Client: Which surface of the target, a HIT family protein, does this antibody Fv cover?

Target: MLHRSHQPADYQCPFCELVQGLPFSQDNLCAPTDLIYQTELVAAIMACDGFGNYGGHAMIIPTAHLEALYDLDDATGAAIMKETKRVALAMKLAWNPEGTSTRQHNEPAGNQHVWHYHQHVFPRYHDDQLYQQLRHRVSVEDRARKAQELRRALFSPEHPEPLQASDLVR

Starting design: VH: QVQLVQSGAEVKKPGASVKVSCKASGYTFTDSFINWMRQAPGQGLEWMGWILPSNGRTTYADKFQGRVTFTLDTSISTAYMELSRLRSDDTAVYYCAREDAFTPGLDYWGQGTLVTVSS VL: DVVMTQSPLSLPVTLGQPASISCRSSQSLNAFLRFTFLHWYLQKPGQSPQLLIYLASYRASGVPDRFSGSGSGTDFTLKISRVEAEDVGVYYCMQNLFHPFTFGQGTKLEIK

Modelled complex:
Amino acid sequence: MLHRSHQPADYQCPFCELVQGLPFSQDNLCAPTDLIYQTELVAAIMACDGFGNYGGHAMIIPTAHLEALYDLDDATGAAIMKETKRVALAMKLAWNPEGTSTRQHNEPAGNQHVWHYHQHVFPRYHDDQLYQQLRHRVSVEDRARKAQELRRALFSPEHPEPLQASDLVR
Amino acid sequence: QVQLVQSGAEVKKPGASVKVSCKASGYTFTDSFINWMRQAPGQGLEWMGWILPSNGRTTYADKFQGRVTFTLDTSISTAYMELSRLRSDDTAVYYCAREDAFTPGLDYWGQGTLVTVSS
Amino acid sequence: DVVMTQSPLSLPVTLGQPASISCRSSQSLNAFLRFTFLHWYLQKPGQSPQLLIYLASYRASGVPDRFSGSGSGTDFTLKISRVEAEDVGVYYCMQNLFHPFTFGQGTKLEIK
Repeated sequence: MLHRSHQPADYQCPFCELVQGLPFSQDNLCAPTDLIYQTELVAAIMACDGFGNYGGHAMIIPTAHLEALYDLDDATGAAIMKETKRVALAMKLAWNPEGTSTRQHNEPAGNQHVWHYHQHVFPRYHDDQLYQQLRHRVSVEDRARKAQELRRALFSPEHPEPLQASDLVR
Repeated sequence: QVQLVQSGAEVKKPGASVKVSCKASGYTFTDSFINWMRQAPGQGLEWMGWILPSNGRTTYADKFQGRVTFTLDTSISTAYMELSRLRSDDTAVYYCAREDAFTPGLDYWGQGTLVTVSS
Repeated sequence: DVVMTQSPLSLPVTLGQPASISCRSSQSLNAFLRFTFLHWYLQKPGQSPQLLIYLASYRASGVPDRFSGSGSGTDFTLKISRVEAEDVGVYYCMQNLFHPFTFGQGTKLEIK
């Protein structure tokens, strides 16, 4: 047994509700404006929580309900990394961070709390000590503004690989 | 209540420059994009570009690249559009408009500024 | 550039009757399942444009419910269920997903 599912029976996945446009369960902290863009295999969304004072970050998720890293097929894994790169470059344009970090967590011991794979992409600044910062909720309003700033960068001709109509879901 | 108030009409000669102001009120100026459009007499609307007041980033439509500059004075919640090397076909009403994250259309427009370019 | 094509360009309508305006984009405007970056504006005579419909189907604040928008992908429609005198003006569709942002040519609605 290499791994097991940790999600509860009847799990109401907050990320599936977001990307499918379903009515949100009462416990879902997402807002519709958190959805930055969506390709066939991947969606980019704003995270509900932030750390320190960097203003917010994005997550790259499969559009299919895949719980953890172990559940990704090769095509989905490649698509996640491709879009991770696109979003990180968009952060450079939108916010001019000094660097970027990615993180991904699997299973309770690995600090996974939402049972849908998500690749965090963080803007980074010298001495920001991101991993030592307290977690806080980012307001829906702040996330919506950050999402729109990223969206404009992702479609900007200044982006090295801007989103095109052929990249997006039909 | 959200309001965008633009500077008054201008008459310019070819080759001159014009600077149109757009003063925002009723919302936090740094929270929303400001888009600039123009409309030649009897014609449709044409997008010129946007500026993000929180950091000053701009994008210009290719047609105006090199002739248009967007600037800000955030202390008075004001955006500016400067168009240089004016030609007679730059005669138009120039508009600023707010782009809100929740209503990503252009939800509030300035009253427009007529710029007339004549020899 | 994304070309936005409206039809008809001139729309005479009898008071109290329905009206319909079509807008077609040269590329799909679907960024996400429920977010289609297509918007409708009304420019009344002598006024600035005002937002009517955003994201293809959502009415802007203060817009009467006789206005409705529909469509996705490349084909969009604005409907007025019962035209009133204050609806006279030029209607524009606009996309703001791909740079440059582009408007349709306009549809002039008049009372006949």

Consultant: It covers the charged helix from Val140 to Phe155, the following loop, and patches around Leu18, Leu35 and Leu93. All structures and outcomes here are predictions, with no measurements behind them. Numbering is sequential along each chain. Binder residues carry VH or VL; the rest are the target's.

Client: VH Arg57, in CDR-H2, touches Leu93 and Ala94, hydrogen-bonds to Leu93's backbone and forms a salt bridge with Glu158. What happens to binding with R57K?

Consultant: Predicted binding stays put, so the start remains our baseline. Lysine keeps only the salt bridge, suggesting arginine's other contacts add little.

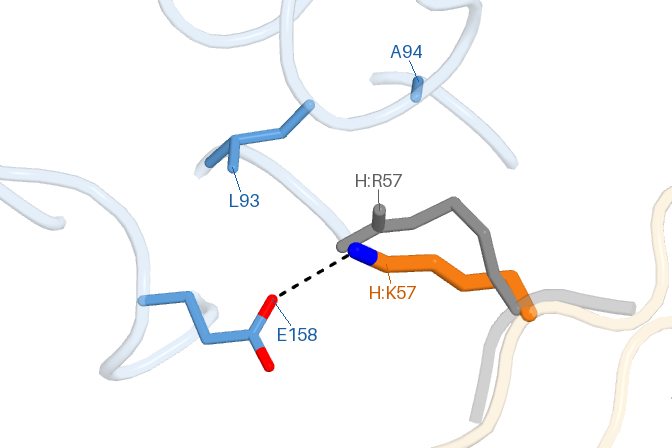
VH R57K beside Leu93, Ala94 and Glu158, with the old side chain gray, the new orange and target residues blue. These views use one predicted model apiece and draw its polar contacts as dashes; the text goes by what most predictions agree on, which may be fewer bonds.

Client: VL Gln27, in CDR-L1, rests against Ala165. Is Q27H beneficial, detrimental or neutral?

Consultant: Neutral in the prediction, so glutamine stays. Histidine only grazes Ala165, probably a minor contact.

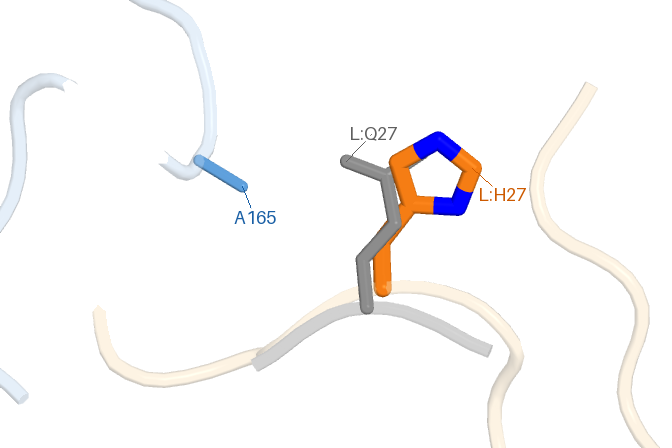
VL Q27H beside target Ala165.

Client: VH Asp31, in CDR-H1, lies against Arg145 in a salt bridge. After D31E, how well does the variant bind?

Consultant: About as well as before, by prediction, so aspartate stays. Glutamate makes the same contacts; either length apparently serves.

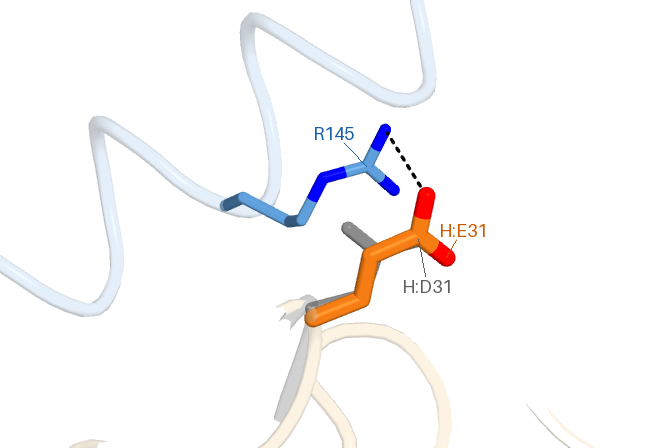
VH D31E beside target Arg145.

Client: VH Ala101, in CDR-H3, sits against Ala144 and Arg145. What does A101R do to binding?

Consultant: Predicted binding falls sharply, and the swap is dropped. No reliable arrangement of the complex emerges, so contacts cannot explain it. A long, positive side chain may be unwelcome beside Arg145.

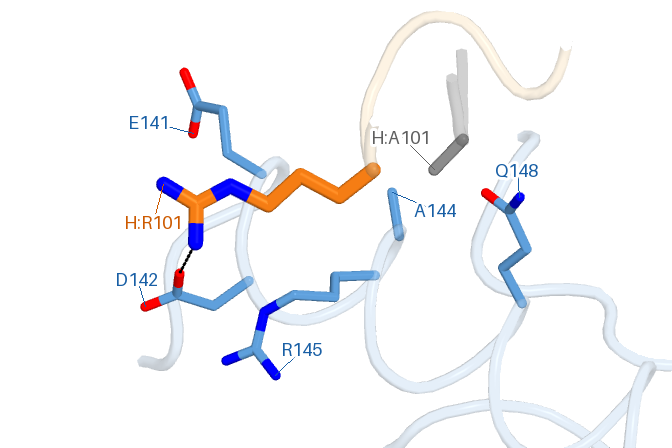
VH A101R with target Glu141, Ala144, Arg145 and Gln148.

Client: VH Phe33, in CDR-H1, touches Gln148, Glu149 and Arg152. Which label fits F33W?

Consultant: Detrimental, as modelled, so phenylalanine stays. Tryptophan touches the same residues, but VH Phe102 loses Thr33. The larger ring may nudge neighboring CDR-H3.

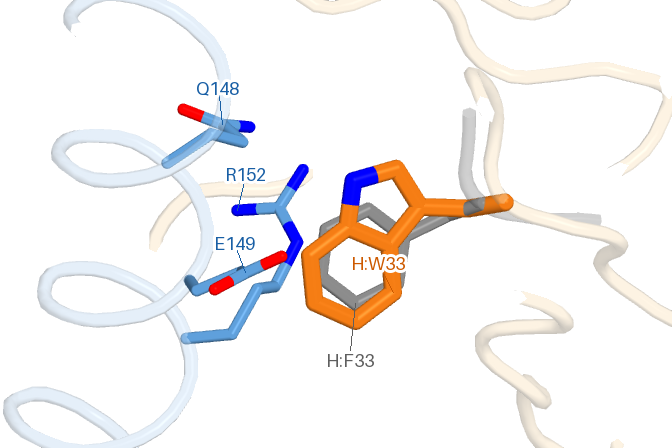
VH F33W with target Gln148, Glu149 and Arg152.

Client: VL Arg34, in CDR-L1, hydrogen-bonds to Leu18's backbone and touches Pro32. How well does the R34Y variant bind?

Consultant: It is predicted to bind better and becomes the baseline. Tyrosine keeps the hydrogen bond while nestling against Leu18, Gly21, Pro32 and Leu35. Other contacts shift too, but a ring probably suits this largely nonpolar patch better than a charge.

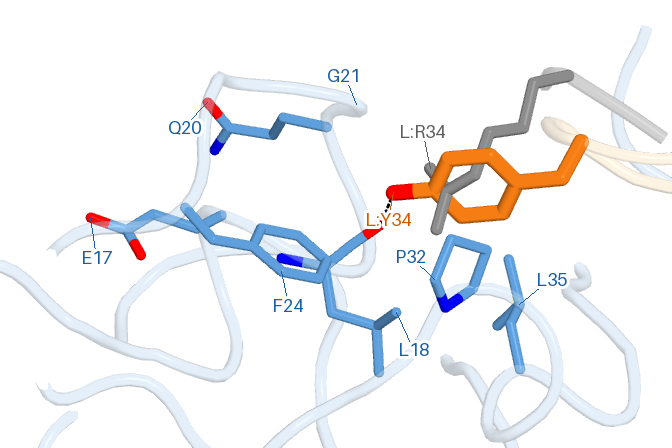
VL R34Y with target Leu18, Gly21, Pro32 and Leu35.

Client: VH Pro104, in CDR-H3, only brushes Gln148 and Arg152. What happens with P104E?

Consultant: Computed binding holds steady, so proline stays. Glutamate hydrogen-bonds to Gln148 and pairs with Arg151, but VL Asn96 loses its backbone hydrogen bond to Arg152. Gains and losses may cancel.

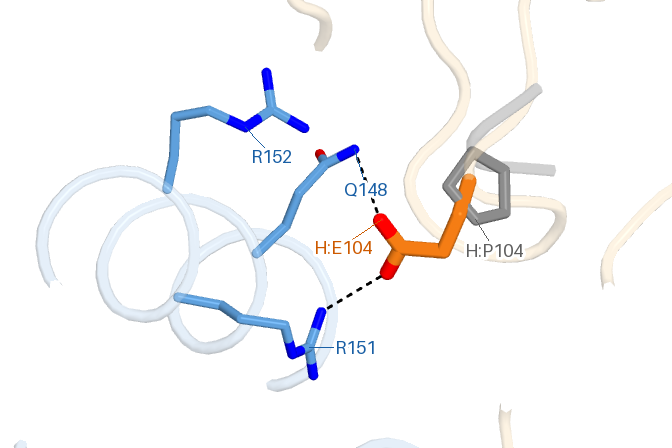
VH P104E with target Gln148, Arg151 and Arg152.

Client: VL Phe101, in CDR-L3, leans on Arg152. How would you label F101E?

Consultant: Neutral by prediction, leaving the baseline unchanged. A salt bridge to Arg152 replaces the packing, while VL His99 loses its contacts with Phe155. It looks like an even trade.

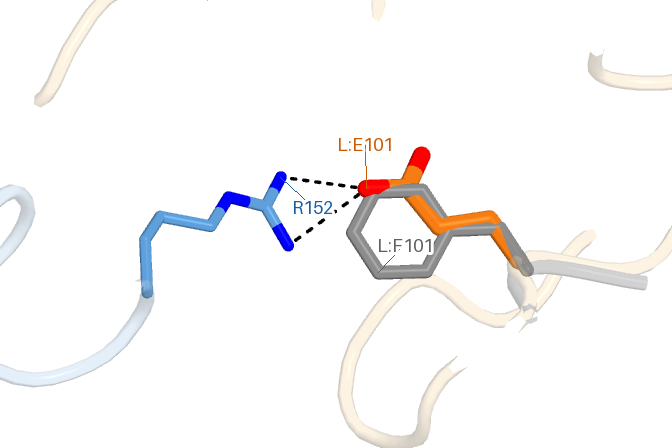
VL F101E beside target Arg152.

Client: Back to VH Ala101, against Ala144 and Arg145. How is binding after A101H?

Consultant: Expected to be much the same, so alanine stays. Histidine touches Arg145 and Gln148. Some bulk evidently fits, suggesting arginine's trouble is its charge or reach.

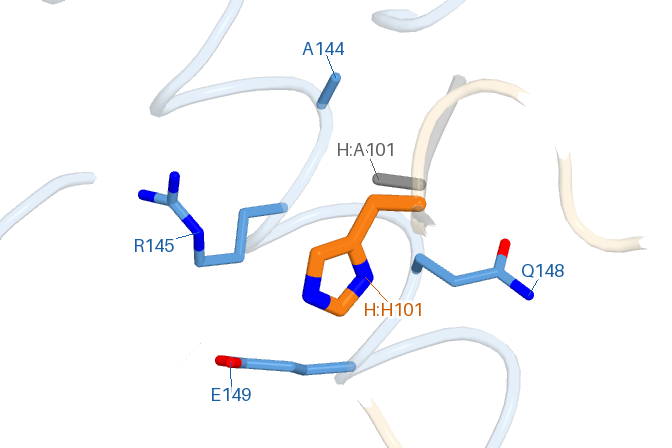
VH A101H with target Ala144, Arg145 and Gln148.

Client: VH Arg57 currently touches Leu93, bonds to its backbone and pairs with Glu158. What happens with R57Y?

Consultant: Predicted binding increases, making this the baseline. Tyrosine lies against Leu93, Ala94, Ala153 and Glu158 and hydrogen-bonds to Ser156, while VH Thr59 gains a hydrogen bond to Glu158. Broader packing than arginine or lysine offers seems to outweigh the lost salt bridge.

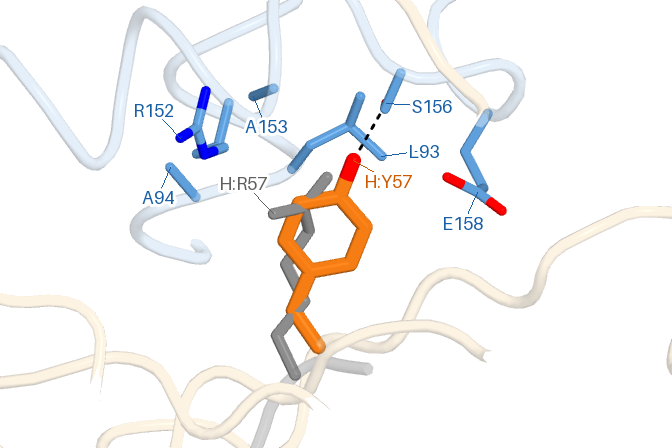
VH R57Y with target Leu93, Ala94, Ala153, Ser156 and Glu158.

Client: VL Leu33, in CDR-L1, contacts Val19, Gln20, Gly21 and Leu35. Does L33V help, hurt or neither?

Consultant: Neither, as computed, so leucine stays. The shorter valine reaches only Gln20 and Gly21, but VL Phe32 picks up Leu35, perhaps compensating.

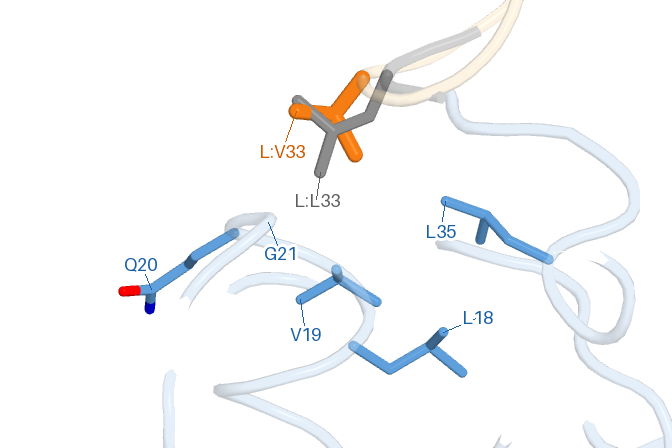
VL L33V with target Val19, Gln20, Gly21 and Leu35.

Client: VH Pro104 still hardly reaches Gln148 and Arg152. How well does this newer baseline bind after P104E?

Consultant: About as well, in the prediction, so proline stays again. Glutamate bonds to Gln148 and bridges both Arg151 and Arg152, but VH Ala101 and VH Phe102 lose some packing. Replacing rigid proline may shift the loop, offsetting the new attraction.

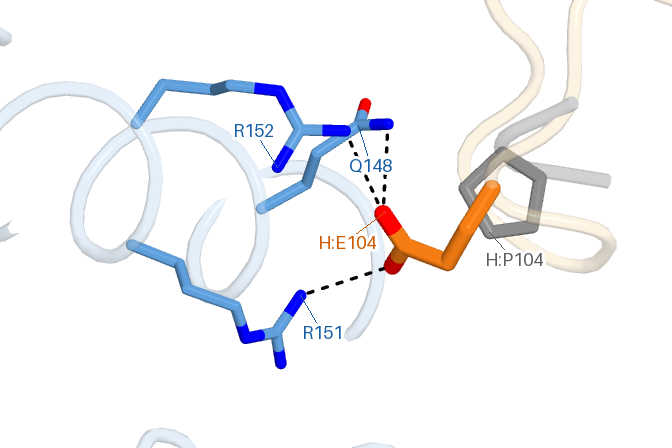
VH P104E beside target Gln148, Arg151 and Arg152.

Client: VL Phe32, in CDR-L1, touches Ile36, Tyr37, Arg151 and Phe155. What does F32T do to binding?

Consultant: Modelled binding increases, and the swap joins the baseline. Threonine touches only Leu35, but VL Leu33's backbone gains a hydrogen bond to Gln38, VL Phe37 meets Arg151 and VL Phe98 meets Gln164. A smaller residue probably lets its neighbors settle closer.

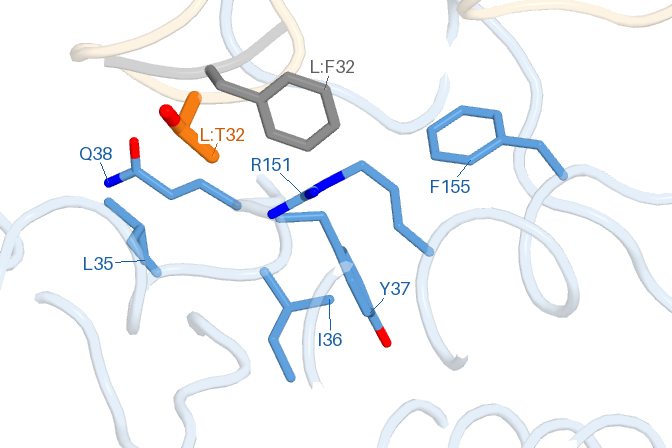
VL F32T with target Leu35, Ile36, Tyr37, Gln38, Arg151 and Phe155.

Client: VL Leu97, in CDR-L3, rests on Phe155. Is L97K beneficial, detrimental or neutral?

Consultant: Detrimental by prediction, so leucine stays. Lysine still touches Phe155, but VL Leu33 loses its bond to Gln38 and VL Gln27 leaves Ala165. A charge at this hydrophobic contact may unsettle nearby CDR-L1.

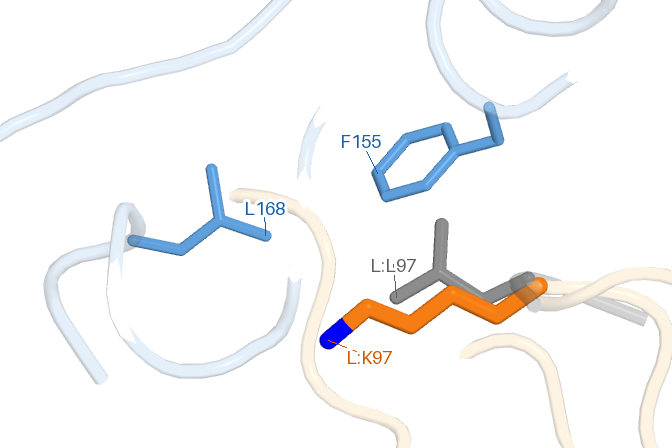
VL L97K with target Phe155 and Leu168.

Client: VL Thr32 now touches Leu35. How well does the T32N variant bind?

Consultant: About equally well, as modelled, so threonine stays. Asparagine hydrogen-bonds to Leu35's backbone and contacts Leu35, Tyr37 and Gln38. Being compact and polar seems to matter more here than adding contacts.

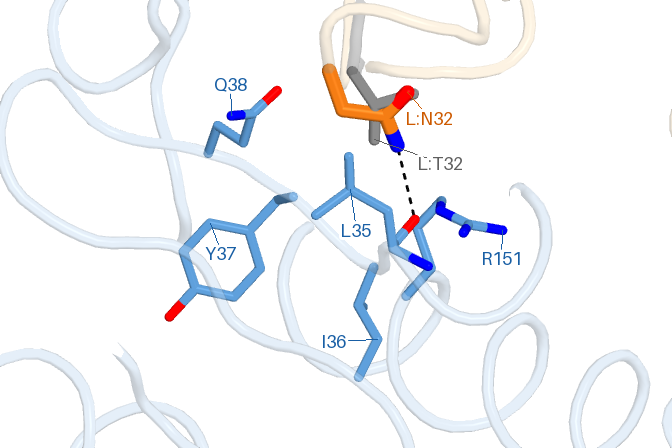
VL T32N with target Leu35, Tyr37 and Gln38.

Client: Which variant ranks best overall?

Consultant: The one carrying VL R34Y, VH R57Y and VL F32T. It is predicted to bind far better than the start, with a confidently modelled interface.

Final design: VH: QVQLVQSGAEVKKPGASVKVSCKASGYTFTDSFINWMRQAPGQGLEWMGWILPSNGYTTYADKFQGRVTFTLDTSISTAYMELSRLRSDDTAVYYCAREDAFTPGLDYWGQGTLVTVSS VL: DVVMTQSPLSLPVTLGQPASISCRSSQSLNATLYFTFLHWYLQKPGQSPQLLIYLASYRASGVPDRFSGSGSGTDFTLKISRVEAEDVGVYYCMQNLFHPFTFGQGTKLEIK

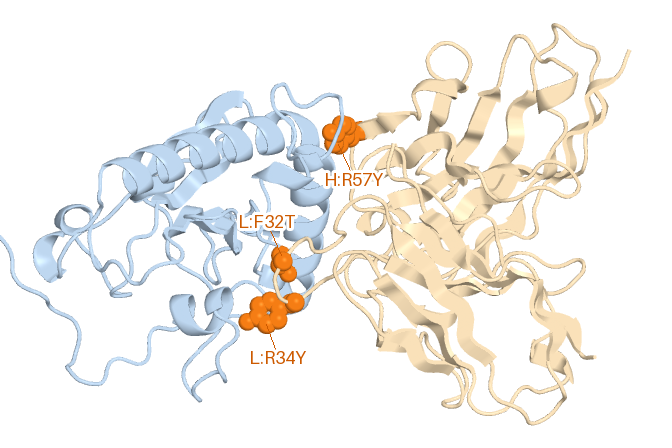
The whole final complex, target pale blue and binder pale orange, with side chains that differ from the start as orange spheres.

Client: So what does this target want from a binder?

Consultant: The predictions favor tyrosines that both pack and hydrogen-bond: VL Tyr34 by Leu18 and Pro32, and VH Tyr57 between Leu93 and Ser156. They also favor compact, polar threonine or asparagine at VL position 32, and nonpolar VL Leu97 against Phe155.

Along the helix, either acid at VH position 31 pairs with Arg145, while VH Glu99, VH Phe33 and VH Trp50 surround Arg152. The roles of VH Glu99 and VH Trp50 rest on modelled contacts alone.

The predictions argue against arginine at VH position 101, tryptophan at VH position 33 and lysine at VL position 97. Extra salt bridges bring no predicted gain in these variants, where contacts elsewhere give way.